Student: Which surface does this 93-residue minibinder cover on its target, the 2,3-bisphosphoglycerate-dependent phosphoglycerate mutase of Oenococcus oeni?

The target sequence is: MSKLVLIRHGESTANHDNIFTGWTDVPLTEKGISQAHVAGKQLAHSGIDFDIVYTSMLQRAIITSYIILNEINQAWLPIVKSWRLNERHYGALRGLNKAETAQKYGDTQVREWRRSYTTVPPLLGHEESSERYLKLGIKEPLGESAEMSWKR

The starting binder is: GPLIIPQDEDGNLKELSPEDILDVLEDGLFIAFPQVDPGEPPTKESRVKALKSMLASVEKQLAETDPDDTDAVDALNGLIDAIRILIYLAEQQ

Predicted structure:
């Protein structure tokens, strides 16, 4: 019987501070690291084995996968890291506090930006770049709906 | 905490709400099981075959979903797109 396990990363500093992140490469908190260890132990207890890992370019996801693989004694597995699996880019919302943004624009608007498949956030006015994406020949988006992020 | 999406024997997703699926997909971490049929090696070809079977199952579920249930439609579309990315990545190996 074939299976696909999808696992969310542990708590990041942006989750803790309630901040829009997207492609911002924030670390896990100590709680997030503990959550990854718990997930790994639950998977080890279940007896599930993997043959490969697919993850994003974002450290919160990559480090969660490392912790899980170590807990299940599969640290040797191949890991495919791809920008195509990055969280959607939140455009001009990036770095903003979600609750303060909701006070300014309304709860409904923030829910649309966070949850709607087709809603595009306000775009950045200027392109940003980072060394990792420049080395890959990848242009960072100015902002994305969920749909845009999956169709890259 | 972390979410695990078990599939039934037909590859259908079980026990998660559309919101739970969207939360997992937004964060971008995927762990693929070496889940080929018993006795098959976990090769590129068998992995792609398993992912395509899962894709077909989710596409069927979408076709059976009330189109006015926007949360369910959005979650299933997201999962379809995620599986298509995984197929693409698997084929590049």
């Amino acid at each position: 019987m074939s299976k696909l396990v999808l696992i969310r990363h542990g708590e990041s500093t942006a989750n803790h501070d309630n901040i829009f992140t997207g492609w911002t490469d924030v670390p896990l908190t100590e709680k997030g690291i503990s959550q990854a260890h718990v997930a790994g132990k639950q998977l080890a207890h279940s007896g599930i084995d993997f043959d490969i890992v697919y993850t994003s370019m974002l450290q919160r996801a990559i480090i969660t996968s490392y912790i899980i693989l170590n807990e299940i004694n599969q640290a040797w597995l191949p890991i495919v890291k791809s920008w195509r699996l990055n969280e959607r880019h939140y455009g001009a919302l990036r770095g903003l506090n979600k609750a303060e943004t909701a006070q300014k624009y309304g709860d409904t608007q923030v829910r649309e930006w966070r949850r709607s498949y087709t809603t595009v956030p306000p775009l950045l006015g200027h392109e940003e770049s980072s060394e990792r994406y420049l080395k890959l020949g990848i242009k960072e988006p100015l902002g994305e709906s969920a749909e845009m992020s999956w169709k890259r | 905490g972390p979410l695990i999406i078990p599939q039934d024997e037909d590859g259908n997703l079980k026990e998660l709400s559309p919101e739970d699926i969207l939360d997992v997909l937004e964060d971008g971490l995927f762990i693929a099981f070496p889940q080929v049929d018993p006795g098959e090696p976990p090769t590129k070809e068998s992995r792609v075959k398993a992912l395509k079977s899962m894709l077909a199952s989710v596409e069927k579920q979408l076709a059976e979903t009330d189109p006015d249930d926007t949360d369910a439609v959005d979650a299933l579309n997201g999962l379809i797109d995620a599986i298509r990315i995984l197929i693409y990545l698997a084929e590049q190996q």

Tutor: It covers a largely hydrophobic patch with charged edges. The binder's second strand lies against target L6, I7, F50 and Y54, and its third helix against L4, L85 and W150. Binder carboxylates pair with target R8, R111 and R115. All structures and outcomes here are computed, with no affinity measured. Each design is compared with the reference, the best binder up to that point.

Student: Binder I85, in the third helix, rests against target R84, L85 and W150. Would I85F disrupt binding?

Tutor: Yes, binding is predicted to suffer, so the reference stays. Phenylalanine reaches the same residues, but binder Y88 loses target R84 and binder L89 loses target S82. The larger ring may crowd this spot and ease the helix end away.

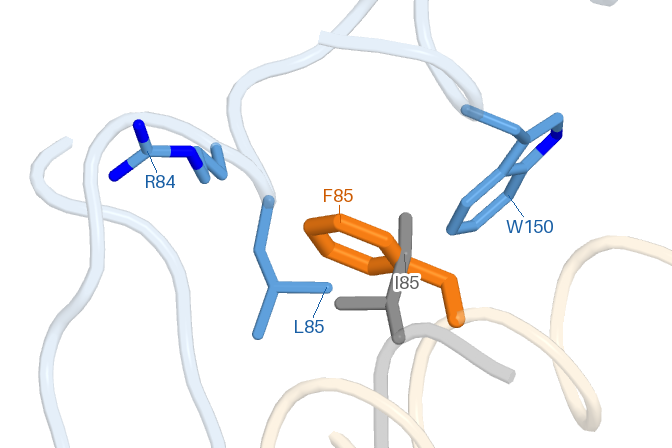
I85F beside target R84, L85 and W150, with the old side chain gray, the new one orange and target residues blue. In every panel, a dashed line is a polar contact in that particular model; the text counts only contacts that most of the models share.

Student: Binder Q7, in the first strand, has no consistent target contact. Does Q7T compromise recognition?

Tutor: No, predicted recognition is essentially unaffected. Threonine suits strands but finds no lasting partner either, and binder D27 fits less closely against target R8. The change is not kept.

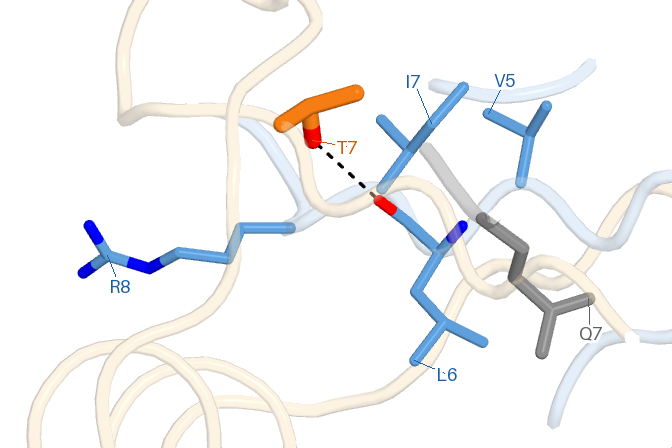
Q7T near target V5, L6, I7 and R8, with the old binder overlaid on the new pose.

Student: In that strand, binder I4 only grazes target L6. Would the I4L variant bind less well than the reference?

Tutor: No, about as well in the model. Leucine settles against target V5 and L43, but trading one aliphatic side chain for another apparently adds little. I4 stays.

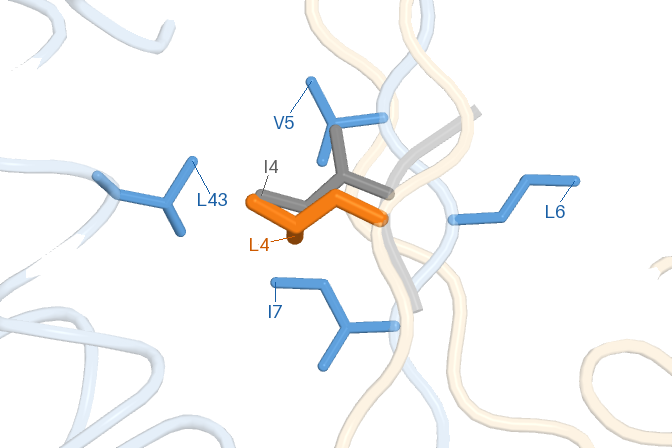
I4L with target V5, L6, I7 and L43.

Student: Binder V24, in the first helix, brushes target L6 and R8. Does V24M tend to improve or spoil binding?

Tutor: It seems to do neither in the predictions. The longer methionine makes fuller contact with both, while the salt bridge from binder R47 to target D51 disappears, as do contacts with target H9 and Y117. Gains and losses may cancel, and valine remains.

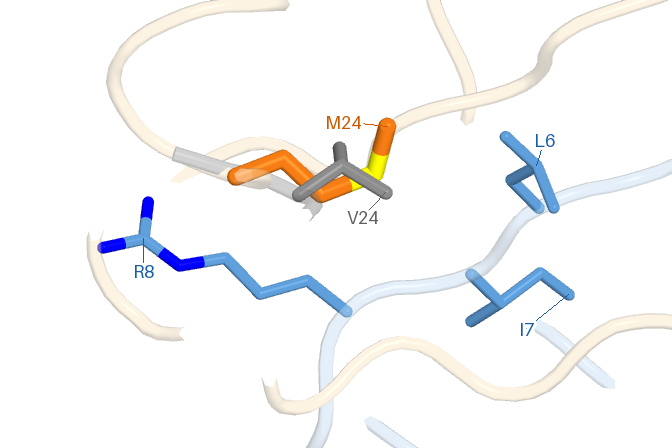
V24M with target L6, I7 and R8.

Student: Binder loop residue D27 touches target H9 and forms a salt bridge with R8, but sits near the like-charged E87. What verdict would you give D27N?

Tutor: Neutral; predicted binding is flat. Asparagine still touches R8, giving up both the salt bridge and the repulsion. Binder D23 switches from target R115 to R8, perhaps compensating. The reference stands.

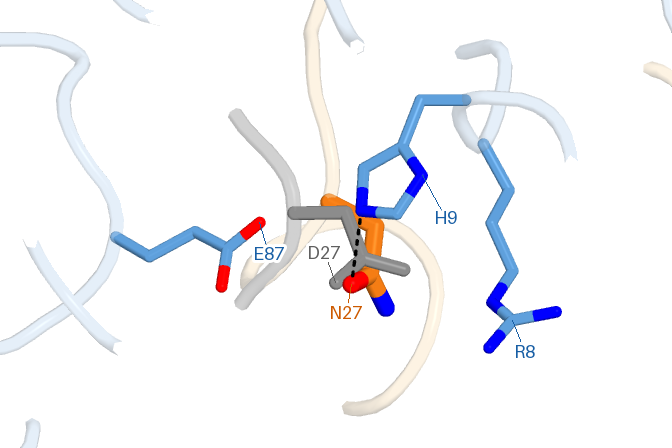
D27N with target R8, H9 and E87.

Student: Binder E9, in a loop, has no regular partner on the target. Is E9V enhancing, neutral or detrimental for affinity?

Tutor: Neutral, as modelled. Valine has no partner either. Elsewhere, binder I31 gains a backbone hydrogen bond with target I7 while other contacts fade, with no net benefit. E9 is retained.

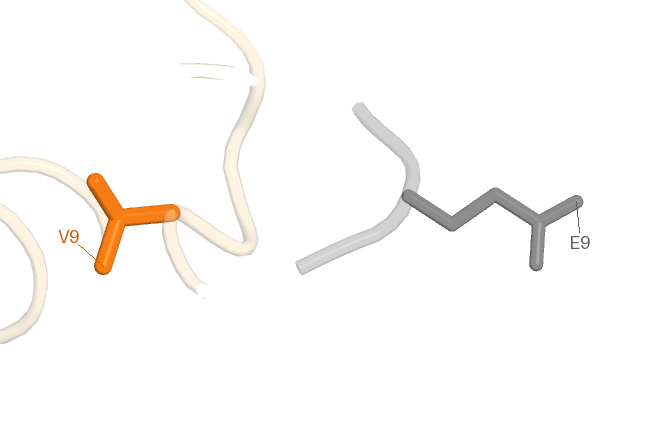
E9V, with the old binder overlaid on the new pose and no target residue near enough to draw.

Student: Binder L3, near the N-terminus, skims target L6. Would L3Y disrupt binding?

Tutor: No, computed binding looks undisturbed. Tyrosine merely skims target I7 instead, so the ring seems to find no pocket to fill. Leucine stays.

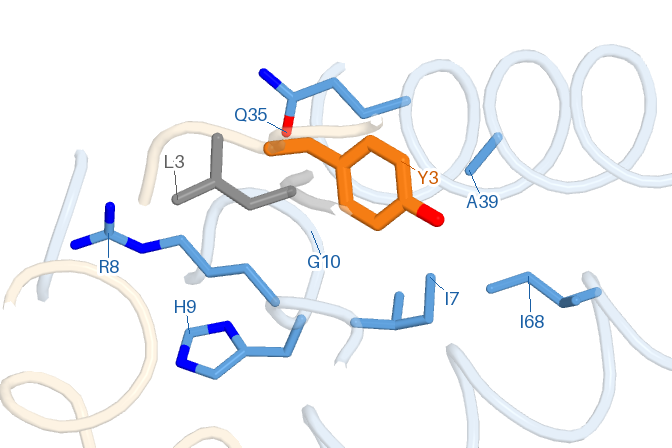
L3Y near target I7, R8, H9 and A39, with the old binder overlaid on the new pose.

Student: Binder Y88, late in the third helix, leans on target R84. Does Y88A compromise recognition?

Tutor: No, recognition is predicted to hold, though the change is not adopted. Alanine hardly reaches R84, suggesting that the ring contributes little. Losing this contact alone therefore probably doesn't explain the I85F result.

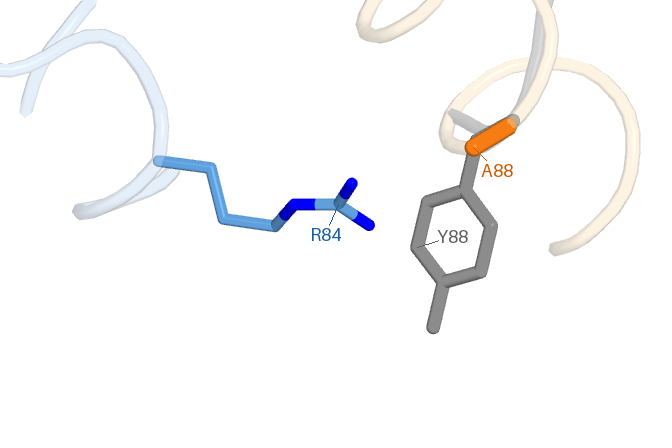
Y88A with target R84.

Student: Binder D74, earlier in that helix, lies against target Y117. Would D74N bind less well?

Tutor: No, it is expected to bind about as well. Asparagine has only glancing contact with target R115 and Y117, and binder N77 loses Y117 too. This edge looks tolerant, and the reference is unchanged.

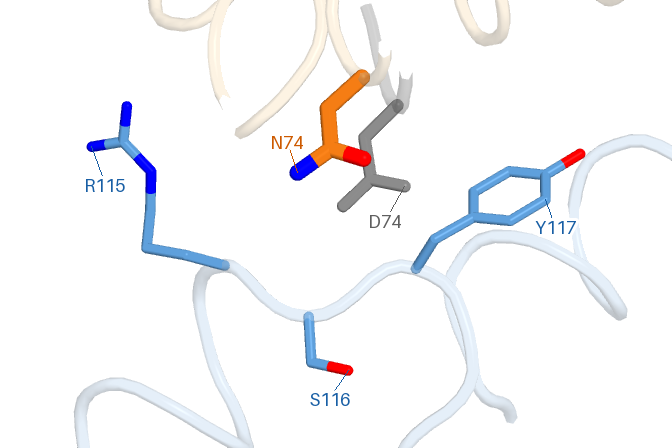
D74N with target R115, S116 and Y117.

Student: Binder G28, just before the second strand, lightly contacts target S56 and L85. Does G28I improve or spoil binding?

Tutor: Neither, by prediction. Isoleucine meets target H9, and binder V24 closes on target R8. There seems to be room for a side chain but little reward, so glycine remains.

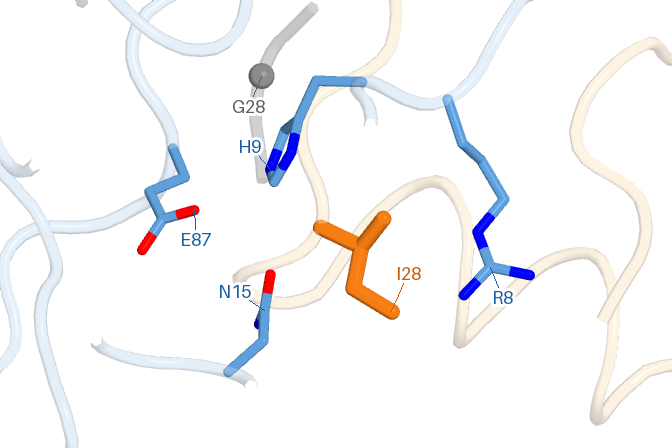
G28I near target R8, H9, N15 and E87, with the old binder overlaid on the new pose.

Student: Binder L79, in the third helix, is at the fringe of target L6. What is your verdict on L79Y?

Tutor: Neutral; modelled binding is level. Tyrosine stays just as marginal. The binder's N-terminus gains contacts with target R8 and A39, while others at S2 and F50 lapse, possibly offsetting them. It is not carried forward.

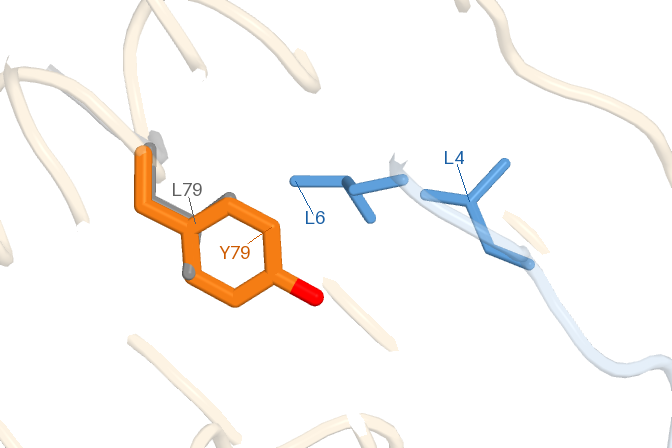
L79Y with target L4 and L6.

Student: Binder F33, just after the second strand, rests on target K3. How would you classify F33L for affinity?

Tutor: Enhancing, in the prediction, and it becomes the reference. L33 forms backbone hydrogen bonds with target D51 and I52. Binder I5 gains another with target L4, and binder P2 and L3 meet target L43 and L6. Leucine's side chain cannot form such bonds, so I infer that the less bulky residue lets the backbones approach and pair.

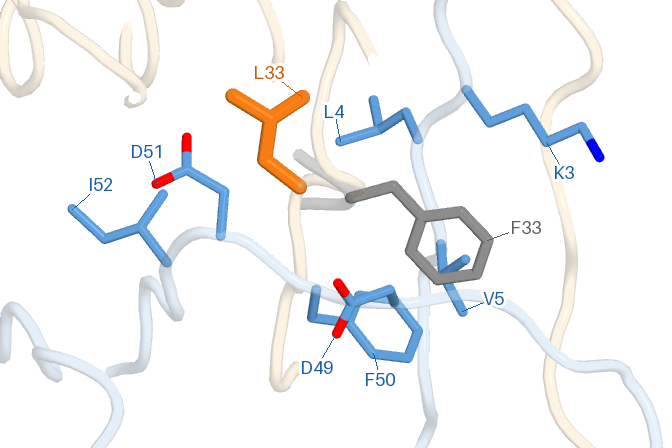
F33L with target K3, L4, V5, D49, F50, D51 and I52.

Student: In this reference, binder loop residue D8 touches target M1. Would D8G disrupt binding?

Tutor: No, predicted binding looks much the same. Glycine scarcely reaches M1, and binder P2, L3 and I5 lose some side-chain contacts, which suggests that those matter little individually. D8 stays.

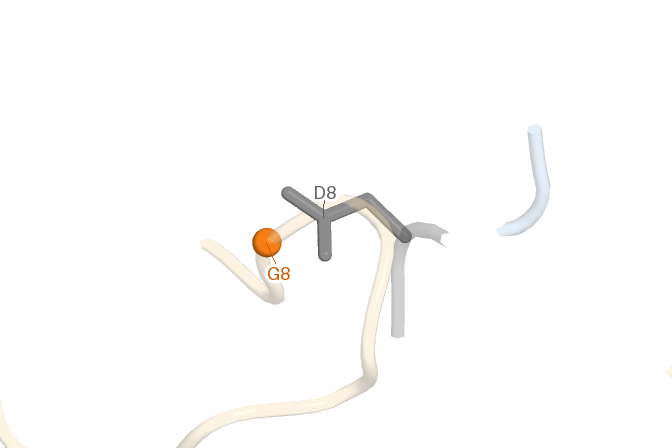
D8G, with the old binder overlaid on the new pose and no target residue near enough to draw.

Student: Binder D74 now lies against target Y117 and hydrogen-bonds to its backbone. Does D74S compromise recognition?

Tutor: No, recognition is computed to be about equal. Serine loses the bond and only brushes target R115 and Y117. As with asparagine, the carboxylate looks dispensable, but the reference keeps it.

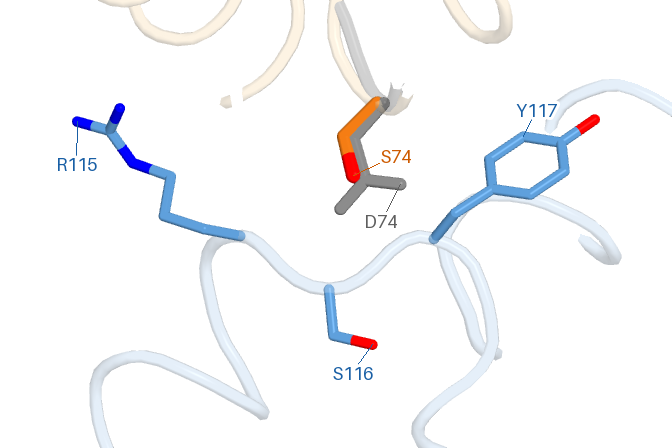
D74S with target R115, S116 and Y117.

Student: Binder Q7 now touches target S2 and shares a backbone hydrogen bond with it. Would Q7L bind less well than the reference?

Tutor: No, it is predicted to bind better, and it is kept. L7 hydrogen-bonds through its backbone with target K3 and L4, and nestles against L4 and L6. Binder L3 trades backbone pairing with target L6 for R8, and binder I4 replaces P2 against target A39 and L43. The strand appears to shift register, plausibly to bury the leucine. Threonine, shorter and more polar, brought no gain here, although that design still had F33.

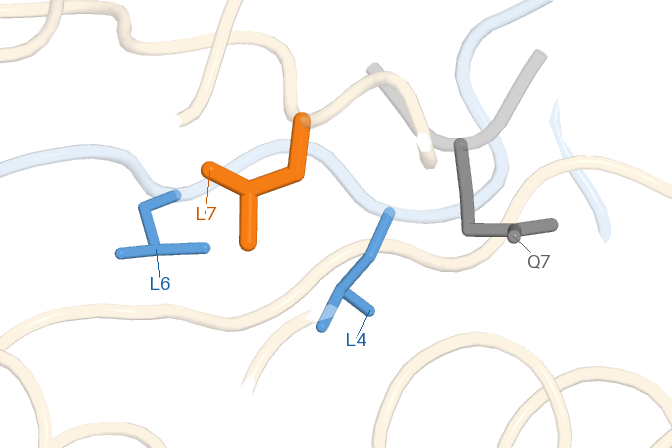
Q7L with target L4 and L6, with the old binder overlaid on the new pose.

Student: Which design is best overall?

Tutor: Q7L/F33L, predicted to bind far better than the start, with a confidently modelled interface. Its sequence is: GPLIIPLDEDGNLKELSPEDILDVLEDGLFIALPQVDPGEPPTKESRVKALKSMLASVEKQLAETDPDDTDAVDALNGLIDAIRILIYLAEQQ

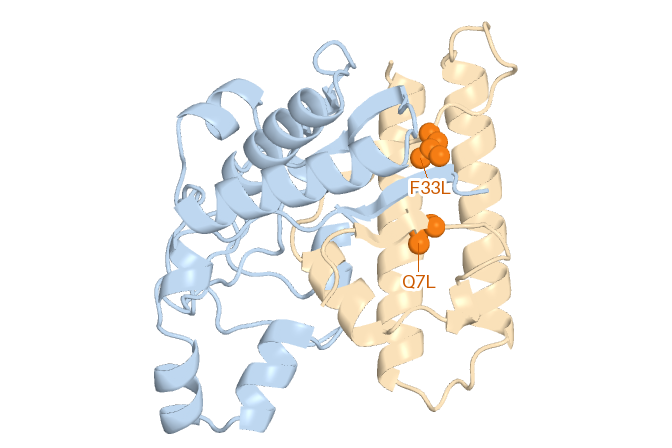
The final complex, with the target pale blue, the binder pale orange and the changed side chains as orange spheres.

Student: So what does this target want from a binder?

Tutor: The predictions favor backbone pairing along the target's first strand, supported by aliphatic side chains. In the final model, binder L3, I5 and L7 pair with that strand, as do L29, I31 and L33, while F30 and A32 pair with the target strand around I52 and Y54. Leucine suits position 7, against target L4 and L6, and position 33, which now lies by target K3, I48 and F50.

Hydrophobic L29, F30 and I31, with I85, L86 and L89 in the third helix, cover the central patch, and binder E19, D23, D71 and R47 supply salt bridges around it. Of these, only I85 was varied, so the others' roles are inferred from contacts.

The thing to avoid is phenylalanine at binder position 85 or 33, where the aliphatic residue is predicted to do better. Positions 27, 74 and 88 look tolerant, and extra contacts at 4, 24 or 28 bring no predicted gain on their own.